Engineer: The target is a DUF3060 domain-containing protein from Mycobacteriaceae: MKWTTVGAALLCFAAGMAGGLAGGAPSAHAVPGDIHVYGVHETRTLDCNGGTLFINGVNNTVHAMGNCWAVTMQGSQNTVIAETIVNDVTVYGYDQTVYYHNGDPLLFDRGRELGMTNRLQRVAA

The starting antibody Fv is: VH: EVQLVQSGAEVKKPGESLKISCKGSGYTFTDKSIGWVRQMPGKGLEWMGIIDPDESITRYSPSFQGQVTISADKSISTAYLQWSSLKASDTAMYYCARRLGPGSDDSGLYYWGQGTLVTVSS VL: QSVLTQPPSVSGAPGQRVTISCTGSSSNIGAGFRVHWYQQLPGTAPKLLIYGNNERPSGVPDRFSGSKSGTSASLAITGLQSEDEADYYCQSYDISLSSWVFGGGTKLTVL

Predicted starting complex, target first:
């Protein structure tokens, strides 16, 4: 797992059964890639640029411009408003909201399996 | 070790039905999507479509929508590619393939089956 | 015709460098979607060679490299060896088709 923050370490603890999960990358400024949001009560605007948006925080609002390959959310009470999500939306935790204008992603609400309330919806422009 | 093992080669006549299989092992089958790729003799690779086996949700390339059926039986960790009426132009090698990680991981097709050669001739 | 355009063939002598281009459009590579590369040796299934534009899976030598710029991508092979003789395919996602797409393939000949 190529995580560069304390949140990445926390994900490793939470996924204590994940083995993936086992370098020489270009500078982070030179390569557009996946985006990680770890804040609390923050509002961000960003461009997915074909990558995956990972949210692991509390009560953040993210305006995701461009084409997101996927959105993966952990934590709680986060909101993502995306222009386009292509492959999937996967949400853990509770009171998470993902709105997207375009795309036909697979929607995986893992919080519902635990009785938690999340909202994953395509919304009209 | 992750493996995708496909059913054996098939020789068929036009108009016959066919269902070929791809059995996944070495991982939790329902955690990963399975895709299908066609390669006509002497030609390149063509994306056919993908299935999420947990929910049996399929997405087809426009060229293959309505031409084939992709399905899965998660109780036996097997994905299928099916024709109701074969044509001579369906003669090709068919591969199943899987991404390295979960669906949110855009890592390309890391695991490949050995291929199933389908020959359709009168 | 392929959505992603590759030269039909390239060639090089052992030890040399070759590149294989993958030309897309604003609906695929130009829309930000990642490019993956596959090597297909004669009579075998394809093998993932490069993913995410420039990442190498475990076991792929560093003489294989990928890059992406604008609406195009490139695979470079340095230190060319006879076992590199194969077909090479690029792949990306096309938003207009809502589907993954492959390039038409490039046959690499080692002279």
């Amino acid at each position: 797992m190529k995580w560069t923050t304390v949140g990445a370490a926390l994900l490793c603890f939470a996924a204590g059964m994940a083995g993936g999960l086992a370098g020489g990358a270009p500078s982070a400024h030179a390569v557009p890639g996946d985006i990680h949001v770890y804040g609390v009560h923050e509002t961000r605007t960003l461009d997915c640029n074909g990558g995956t948006l990972f949210i692991n925080g509390v009560n953040n609002t993210v305006h995701a411009m461009g084409n997101c390959w996927a959105v993966t959310m952990q934590g709680s009470q986060n909101t993502v408003i995306a222009e386009t999500i292509v492959n999937d939306v996967t949400v853990y935790g509770y009171d998470q909201t993902v709105y997207y204008h375009n795309g036909d992603p697979l929607l995986f609400d893992r919080g519902r399996e635990l009785g938690m309330t999340n909202r994953l919806q395509r919304v009209a422009a | 070790e992750v493996q995708l093992v496909q059913s054996g080669a098939e020789v068929k006549k036009p108009g016959e039905s066919l269902k070929i299989s791809c059995k996944g092992s070495g991982y939790t089958f329902t955690d990963k999507s399975i895709g299908w790729v066609r390669q006509m003799p002497g030609k390149g690779l063509e994306w056919m479509g993908i299935i999420d086996p947990d929910e049996s949700i399929t997405r087809y390339s426009p060229s293959f929508q309505g031409q084939v059926t992709i399905s899965a039986d998660k109780s036996i960790s097997t994905a299928y590619l099916q024709w109701s009426s074969l044509k001579a132009s369906d003669t090709a090698m068919y591969y199943c393939a899987r991404r390295l990680g979960p669906g949110s991981d855009d890592s390309g097709l890391y695991y490949w089956g050995q291929g199933t050669l389908v020959t359709v001739s009168s | 015709q392929s959505v992603l355009t590759q030269p039909p063939s390239v060639s090089g002598a052992p030890g040399q460098r070759v590149t294989i281009s993958c030309t897309g459009s604003s609906s695929n590579i130009g829309a930000g979607f990642r490019v993956h590369w596959y090597q297909q040796l004669p009579g075998t299934a394809p093998k993932l060679l490069i993913y995410g534009n420039n990442e190498r899976p475990s076991g792929v030598p560093d003489r294989f490299s990928g890059s992406k710029s604008g609406t195009s991508a490139s695979l470079a092979i340095t230190g060319l060896q006879s076992e590199d003789e194969a077909d090479y395919y690029c792949q990306s996602y096309d938003i207009s088709l809502s589907s993954w797409v492959f390039g038409g393939g490039t046959k690499l000949t080692v002279l």

Analyst: All the structures and binding outcomes we discuss are computed predictions, not measurements.

Engineer: Numbering each chain sequentially, the first mutant has heavy-chain I57P and R59H. Both original residues rest against target L106, and R59 hydrogen-bonds to target N87 and the backbones of N87 and D104. Is it a better binder, worse, or equivalent?

Analyst: Worse, by prediction, so the starting design stays. Neither new residue holds a steady target contact, although heavy-chain S104 gains a hydrogen bond to target D88. Losing the packing and arginine's hydrogen bonds probably costs more, but the two mutations' effects can't be separated.

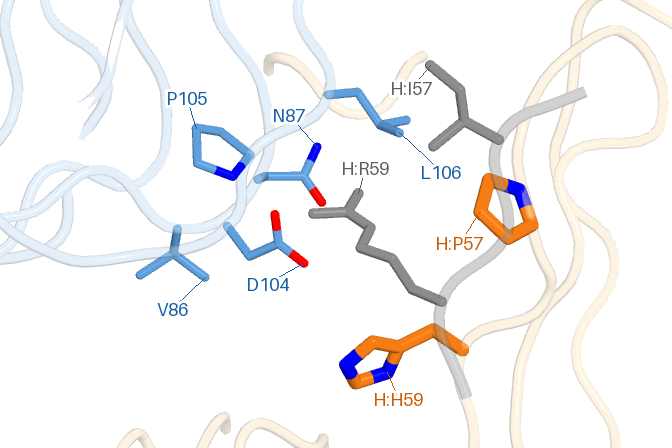
Heavy-chain I57P and R59H near target N87, D104 and L106, with old side chains gray, new ones orange and target residues blue. Dashes in these pictures mark polar contacts in a single prediction; the text follows the consensus of the predictions, so the two can differ.

Engineer: Next are heavy-chain S104N and D105N, in CDR-H3. The S104 backbone hydrogen-bonds to target T52 and D88, while D105 only grazes target W69. True or false: this pair weakens binding.

Analyst: False. Predicted binding strengthens, making this the best design so far. In a shifted pose, N104 only brushes target W69 and D88, but N105 packs against target A28 and V31 and hydrogen-bonds to D34 and the A28 backbone. Light-chain Y51 also reaches target V31, while heavy-chain G103 loses its bond to target N87. A neutral amide plausibly suits the acidic D34 better than aspartate does, though neither mutation is tested alone.

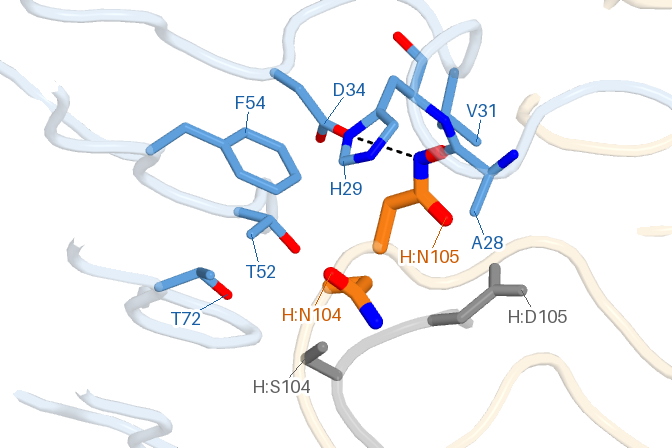
Heavy-chain S104N and D105N near target A28, V31, D34 and T52.

Engineer: Building on that, take light-chain A31N and I95Y. The A31 backbone hydrogen-bonds to target N67, and I95 touches target V86. How does engagement change?

Analyst: It is predicted to weaken, so neither is kept. N31 hydrogen-bonds to target N67, and Y95 covers target T84 and V86. As the pose moves, heavy-chain P102 meets target H29 and heavy-chain N105 leaves target A28. Both mutated positions keep their partners, so the contacts offer no clear explanation.

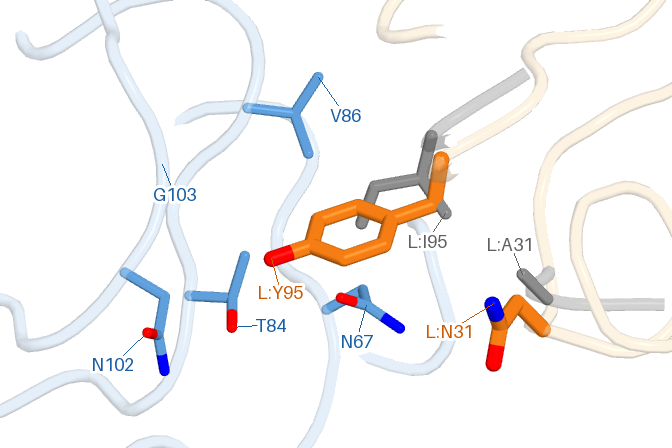
Light-chain A31N and I95Y near target N67, T84 and V86.

Engineer: In CDR-L3, light-chain Y93 and W100 both lie against target W69, and Y93 also meets target V86. Verdict on Y93M with W100D?

Analyst: Detrimental in the prediction. M93 keeps both partners, but D100 has no lasting contact. The binder shifts, gaining contacts with target H29 and T90 but losing others at A28 and L106. Replacing an aromatic ring with a small charged group probably leaves W69 less well covered, though methionine may contribute.

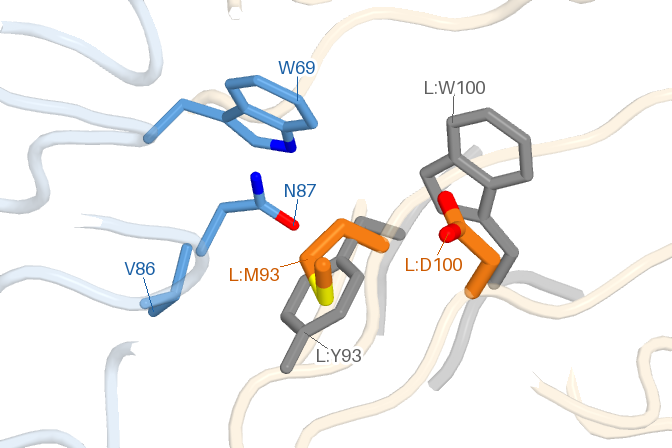
Light-chain Y93M and W100D near target W69 and V86.

Engineer: Light-chain G32, in CDR-L1, only skims target N49 and G50. Evaluate G32I: better, worse, or equivalent?

Analyst: Far worse, as modelled. No reliable pose emerges, so new contacts can't be described. The loop may need glycine's small size or its freedom to adopt backbone angles that isoleucine resists.

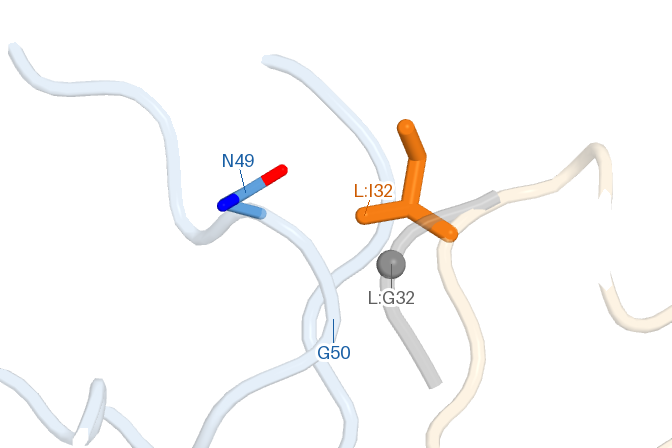
Light-chain G32I near target N49 and G50.

Engineer: Heavy-chain N105 touches target A28 and V31 and hydrogen-bonds to D34 and the A28 backbone. True or false: N105T makes a weaker binder.

Analyst: False; predicted binding hardly moves, and asparagine stays. T105 keeps only the packing against target V31, while the shifted pose lets heavy-chain N104 hydrogen-bond to target T72. This suggests that being small and uncharged at 105 matters more than those particular hydrogen bonds.

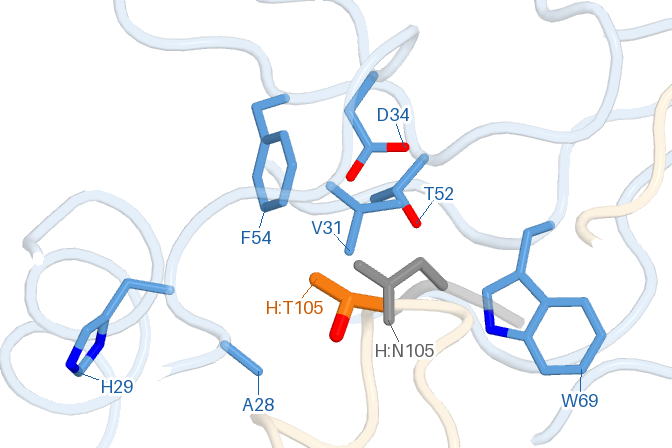
Heavy-chain N105T near target A28, V31 and D34.

Engineer: How would heavy-chain N104G with light-chain I95Y change engagement? N104 lightly touches target W69 and D88, and I95 sits against target V86.

Analyst: Modelled engagement weakens. The G104 backbone hydrogen-bonds to target T52 and Y95 spans target T84 and V86, but the pose shifts and contacts with A28 and V31 are lost. Both mutants carrying I95Y fare worse, which casts suspicion on the larger ring without isolating it.

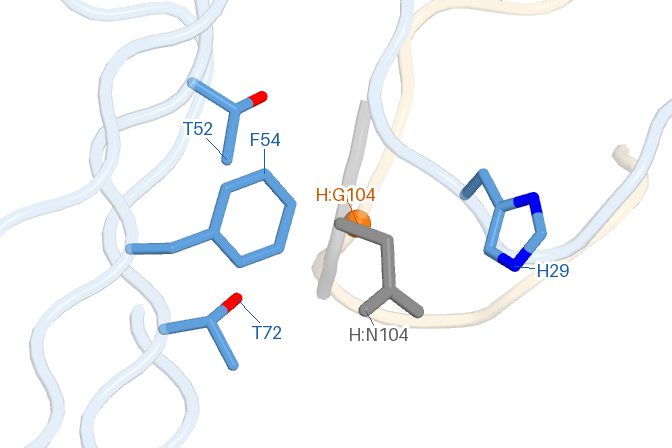
Heavy-chain N104G near target T52, F54 and T72.

Engineer: Heavy-chain R59 hydrogen-bonds to target N87 and leans on L106, while heavy-chain P102 has no steady partner. Verdict on R59P with P102E?

Analyst: Strongly detrimental to predicted binding. P59 has no stable contact, E102 touches target L21 in an altered pose, and heavy-chain N105 leaves target A28. Losing arginine's reach to N87 is again a plausible cause, though proline could distort the backbone and the added charge could also hurt.

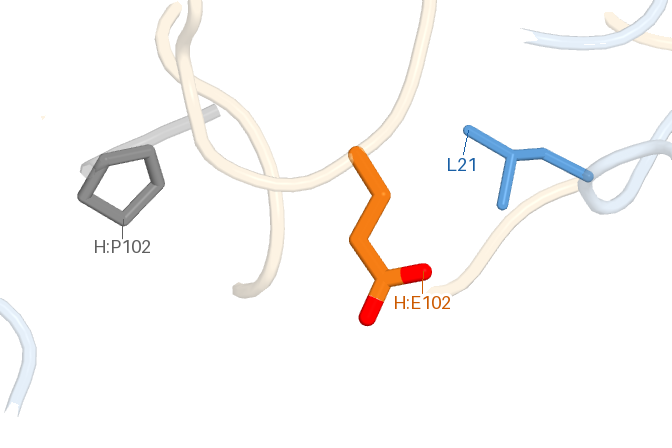
Heavy-chain P102E near target L21, with the old binder laid onto the new pose.

Engineer: Now light-chain A31Y and F33E. A31 has its backbone bond to target N67, and F33 nestles among target G50, N67, W69 and V86. Better binder, worse, or equivalent?

Analyst: Much worse by prediction, with no trustworthy pose to inspect. Glutamate is probably a poor replacement for a ring against tryptophan and valine, since burying a charge is costly. The bulk added at 31 may share the blame.

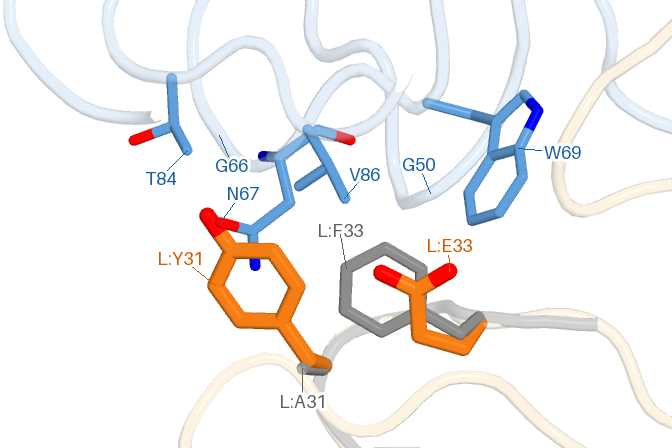
Light-chain A31Y and F33E near target N67, W69 and V86, with the mutant laid onto the earlier design's pose.

Engineer: Light-chain R34 forms a salt bridge with target D34 and hydrogen-bonds to the backbones of target P32, G33 and N49. True or false: R34S weakens binding.

Analyst: True, it is predicted to become weaker. Serine merely grazes target V31 and P32, and the pose slips, taking heavy-chain N105 off target A28. Serine presumably lacks both the reach for those backbone groups and the charge to pair with the aspartate.

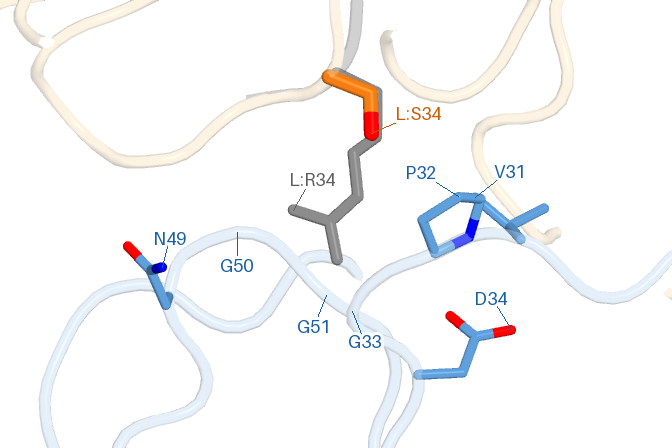
Light-chain R34S near target P32, G33, D34 and N49.

Engineer: Back to light-chain F33, set among target G50, N67, W69 and V86. What does F33Y alone do to engagement?

Analyst: It sharply weakens predicted engagement. Tyrosine still meets target N67, W69 and V86 but not G50, and the displaced binder loses contacts at A28 and V31. The only addition is a hydroxyl, so the site seems to have little tolerance for extra length or polarity.

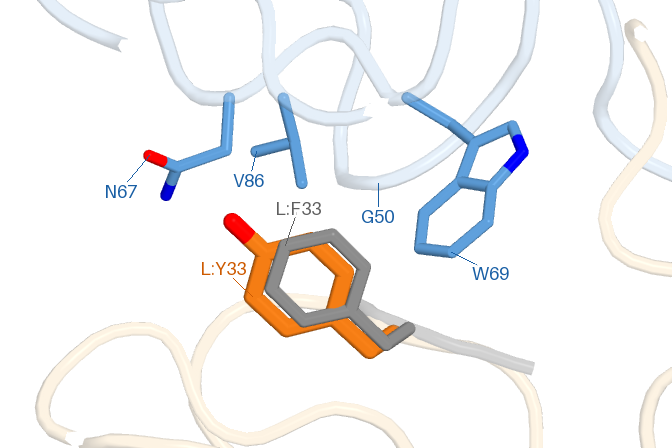
Light-chain F33Y near target G50, N67, W69 and V86.

Engineer: Verdict on heavy-chain N105E with light-chain R34S? Both original residues engage target D34, through a hydrogen bond and a salt bridge respectively, and both bond to nearby target backbone.

Analyst: Severely detrimental, as computed. In the shifted pose, S34 scarcely reaches target V31 and P32, while E105 packs against target V31 and F54 with its negative charge near D34. This mutant fares worse than R34S alone, suggesting that repulsion compounds the loss of the salt bridge.

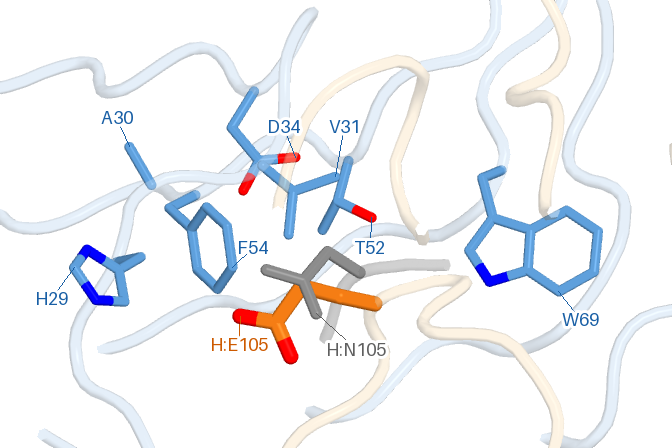
Heavy-chain N105E near target V31, D34 and F54.

Engineer: Evaluate heavy-chain P102W with N104L. P102 has no regular contact, and N104 just brushes target W69 and D88. Better, worse, or equivalent?

Analyst: A worse predicted binder. W102 meets target T90, and L104 packs against target F54 and T72, with a backbone bond to T52. However, the pose changes and contacts with target A28 and V31 go. The larger side chains may gain local packing at the expense of the overall fit.

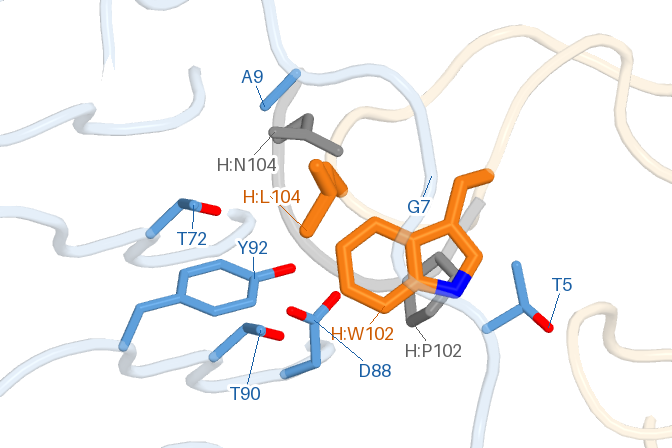
Heavy-chain P102W and N104L near target T72, D88 and T90.

Engineer: Light-chain F33H puts a different ring against target G50, N67, W69 and V86. True or false: it weakens binding.

Analyst: True, and the predicted drop is large. Histidine makes only glancing contact with target W69 and V86, and the pose shifts, losing contacts at A28 and V31. A smaller polar ring fares badly, as the longer one does, suggesting that both phenylalanine's shape and its nonpolar character matter.

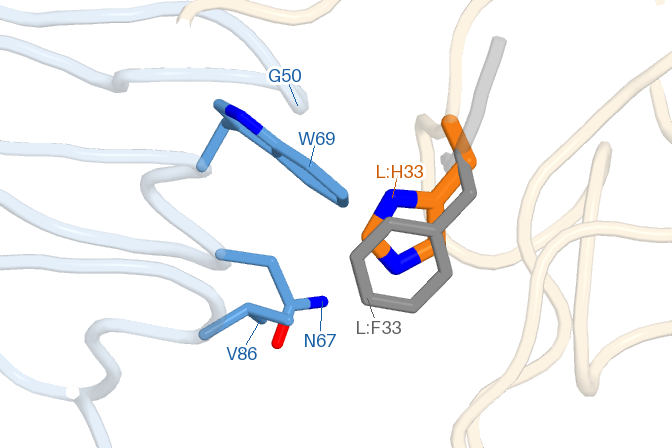
Light-chain F33H near target G50, N67, W69 and V86.

Engineer: Heavy-chain Y110, in CDR-H3, rests against target A25. How would Y110F change engagement?

Analyst: It strengthens predicted engagement, giving a new best design so far. F110 has no steady target contact, the pose shifts, and heavy-chain N105 lets go of target A28. These contacts don't explain the gain, though removing the hydroxyl might change how the loop settles. The A28 contact appears dispensable, so its loss alone is unlikely to explain the earlier setbacks.

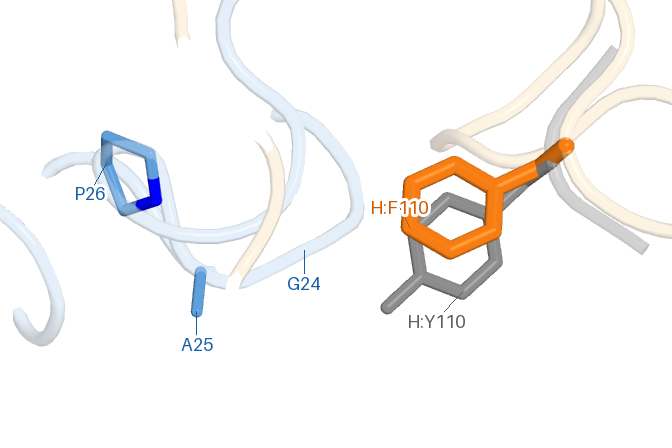
Heavy-chain Y110F near target G24, A25 and P26.

Engineer: With F110 in place, take heavy-chain E55P and P102Y. E55 lies against target F108 and forms a salt bridge with target R110, while P102 still lacks a steady partner. Verdict?

Analyst: Neutral in the prediction, so neither is kept. P55 retains target F108 but loses the salt bridge, and Y102 reaches target D88, L106 and F108. In the shifted pose, CDR-H3 gains hydrogen bonds to target T52 and T72, while the light chain loses some packing at V31 and V86. Gains and losses may cancel.

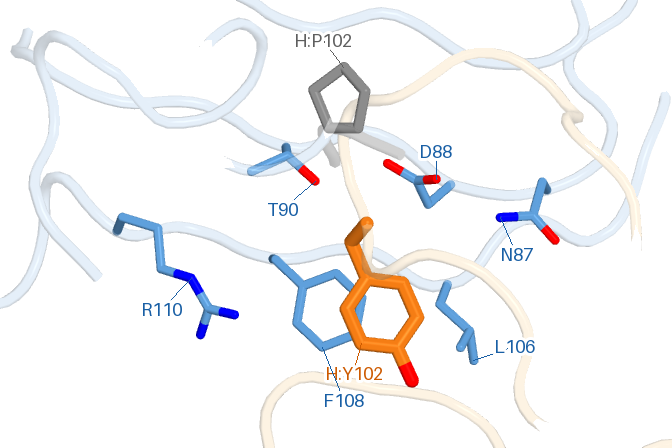
Heavy-chain P102Y near target D88, L106 and F108, with the old binder laid onto the new pose.

Engineer: Which design comes out best overall?

Analyst: The one with heavy-chain S104N, D105N and Y110F, which is predicted to bind better than the start and has a confidently modelled interface: VH: EVQLVQSGAEVKKPGESLKISCKGSGYTFTDKSIGWVRQMPGKGLEWMGIIDPDESITRYSPSFQGQVTISADKSISTAYLQWSSLKASDTAMYYCARRLGPGNNDSGLFYWGQGTLVTVSS VL: QSVLTQPPSVSGAPGQRVTISCTGSSSNIGAGFRVHWYQQLPGTAPKLLIYGNNERPSGVPDRFSGSKSGTSASLAITGLQSEDEADYYCQSYDISLSSWVFGGGTKLTVL

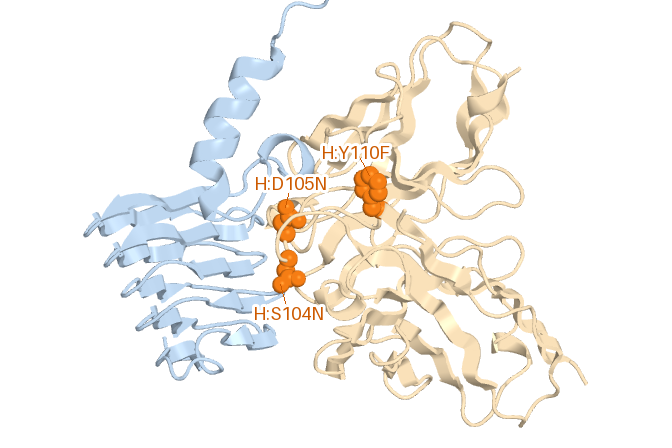
The final complex, with the target pale blue, the binder pale orange and side chains that differ from the start as orange spheres.

Engineer: What does this target want from a binder?

Analyst: The predictions favor aromatic and nonpolar cover over target W69 and V86, supplied by light-chain F33, Y93, I95 and W100. The clearest evidence, from single mutations, supports light-chain phenylalanine at 33, glycine at 32, and arginine at 34 to reach target D34 and the nearby backbone.

They also favor a small neutral residue at heavy-chain 105, whose asparagine ends up against target V31 and bonded to the H29 backbone, and phenylalanine at heavy-chain 110, for unclear reasons. Paired mutations suggest keeping heavy-chain I57 and R59 against target L106, with the arginine bonding to N87.

They argue against negative charge near target D34, polar replacements for light-chain F33, and bulk at light-chain 32. Extra contacts alone are a poor guide, since several mutants add them without improving predicted binding.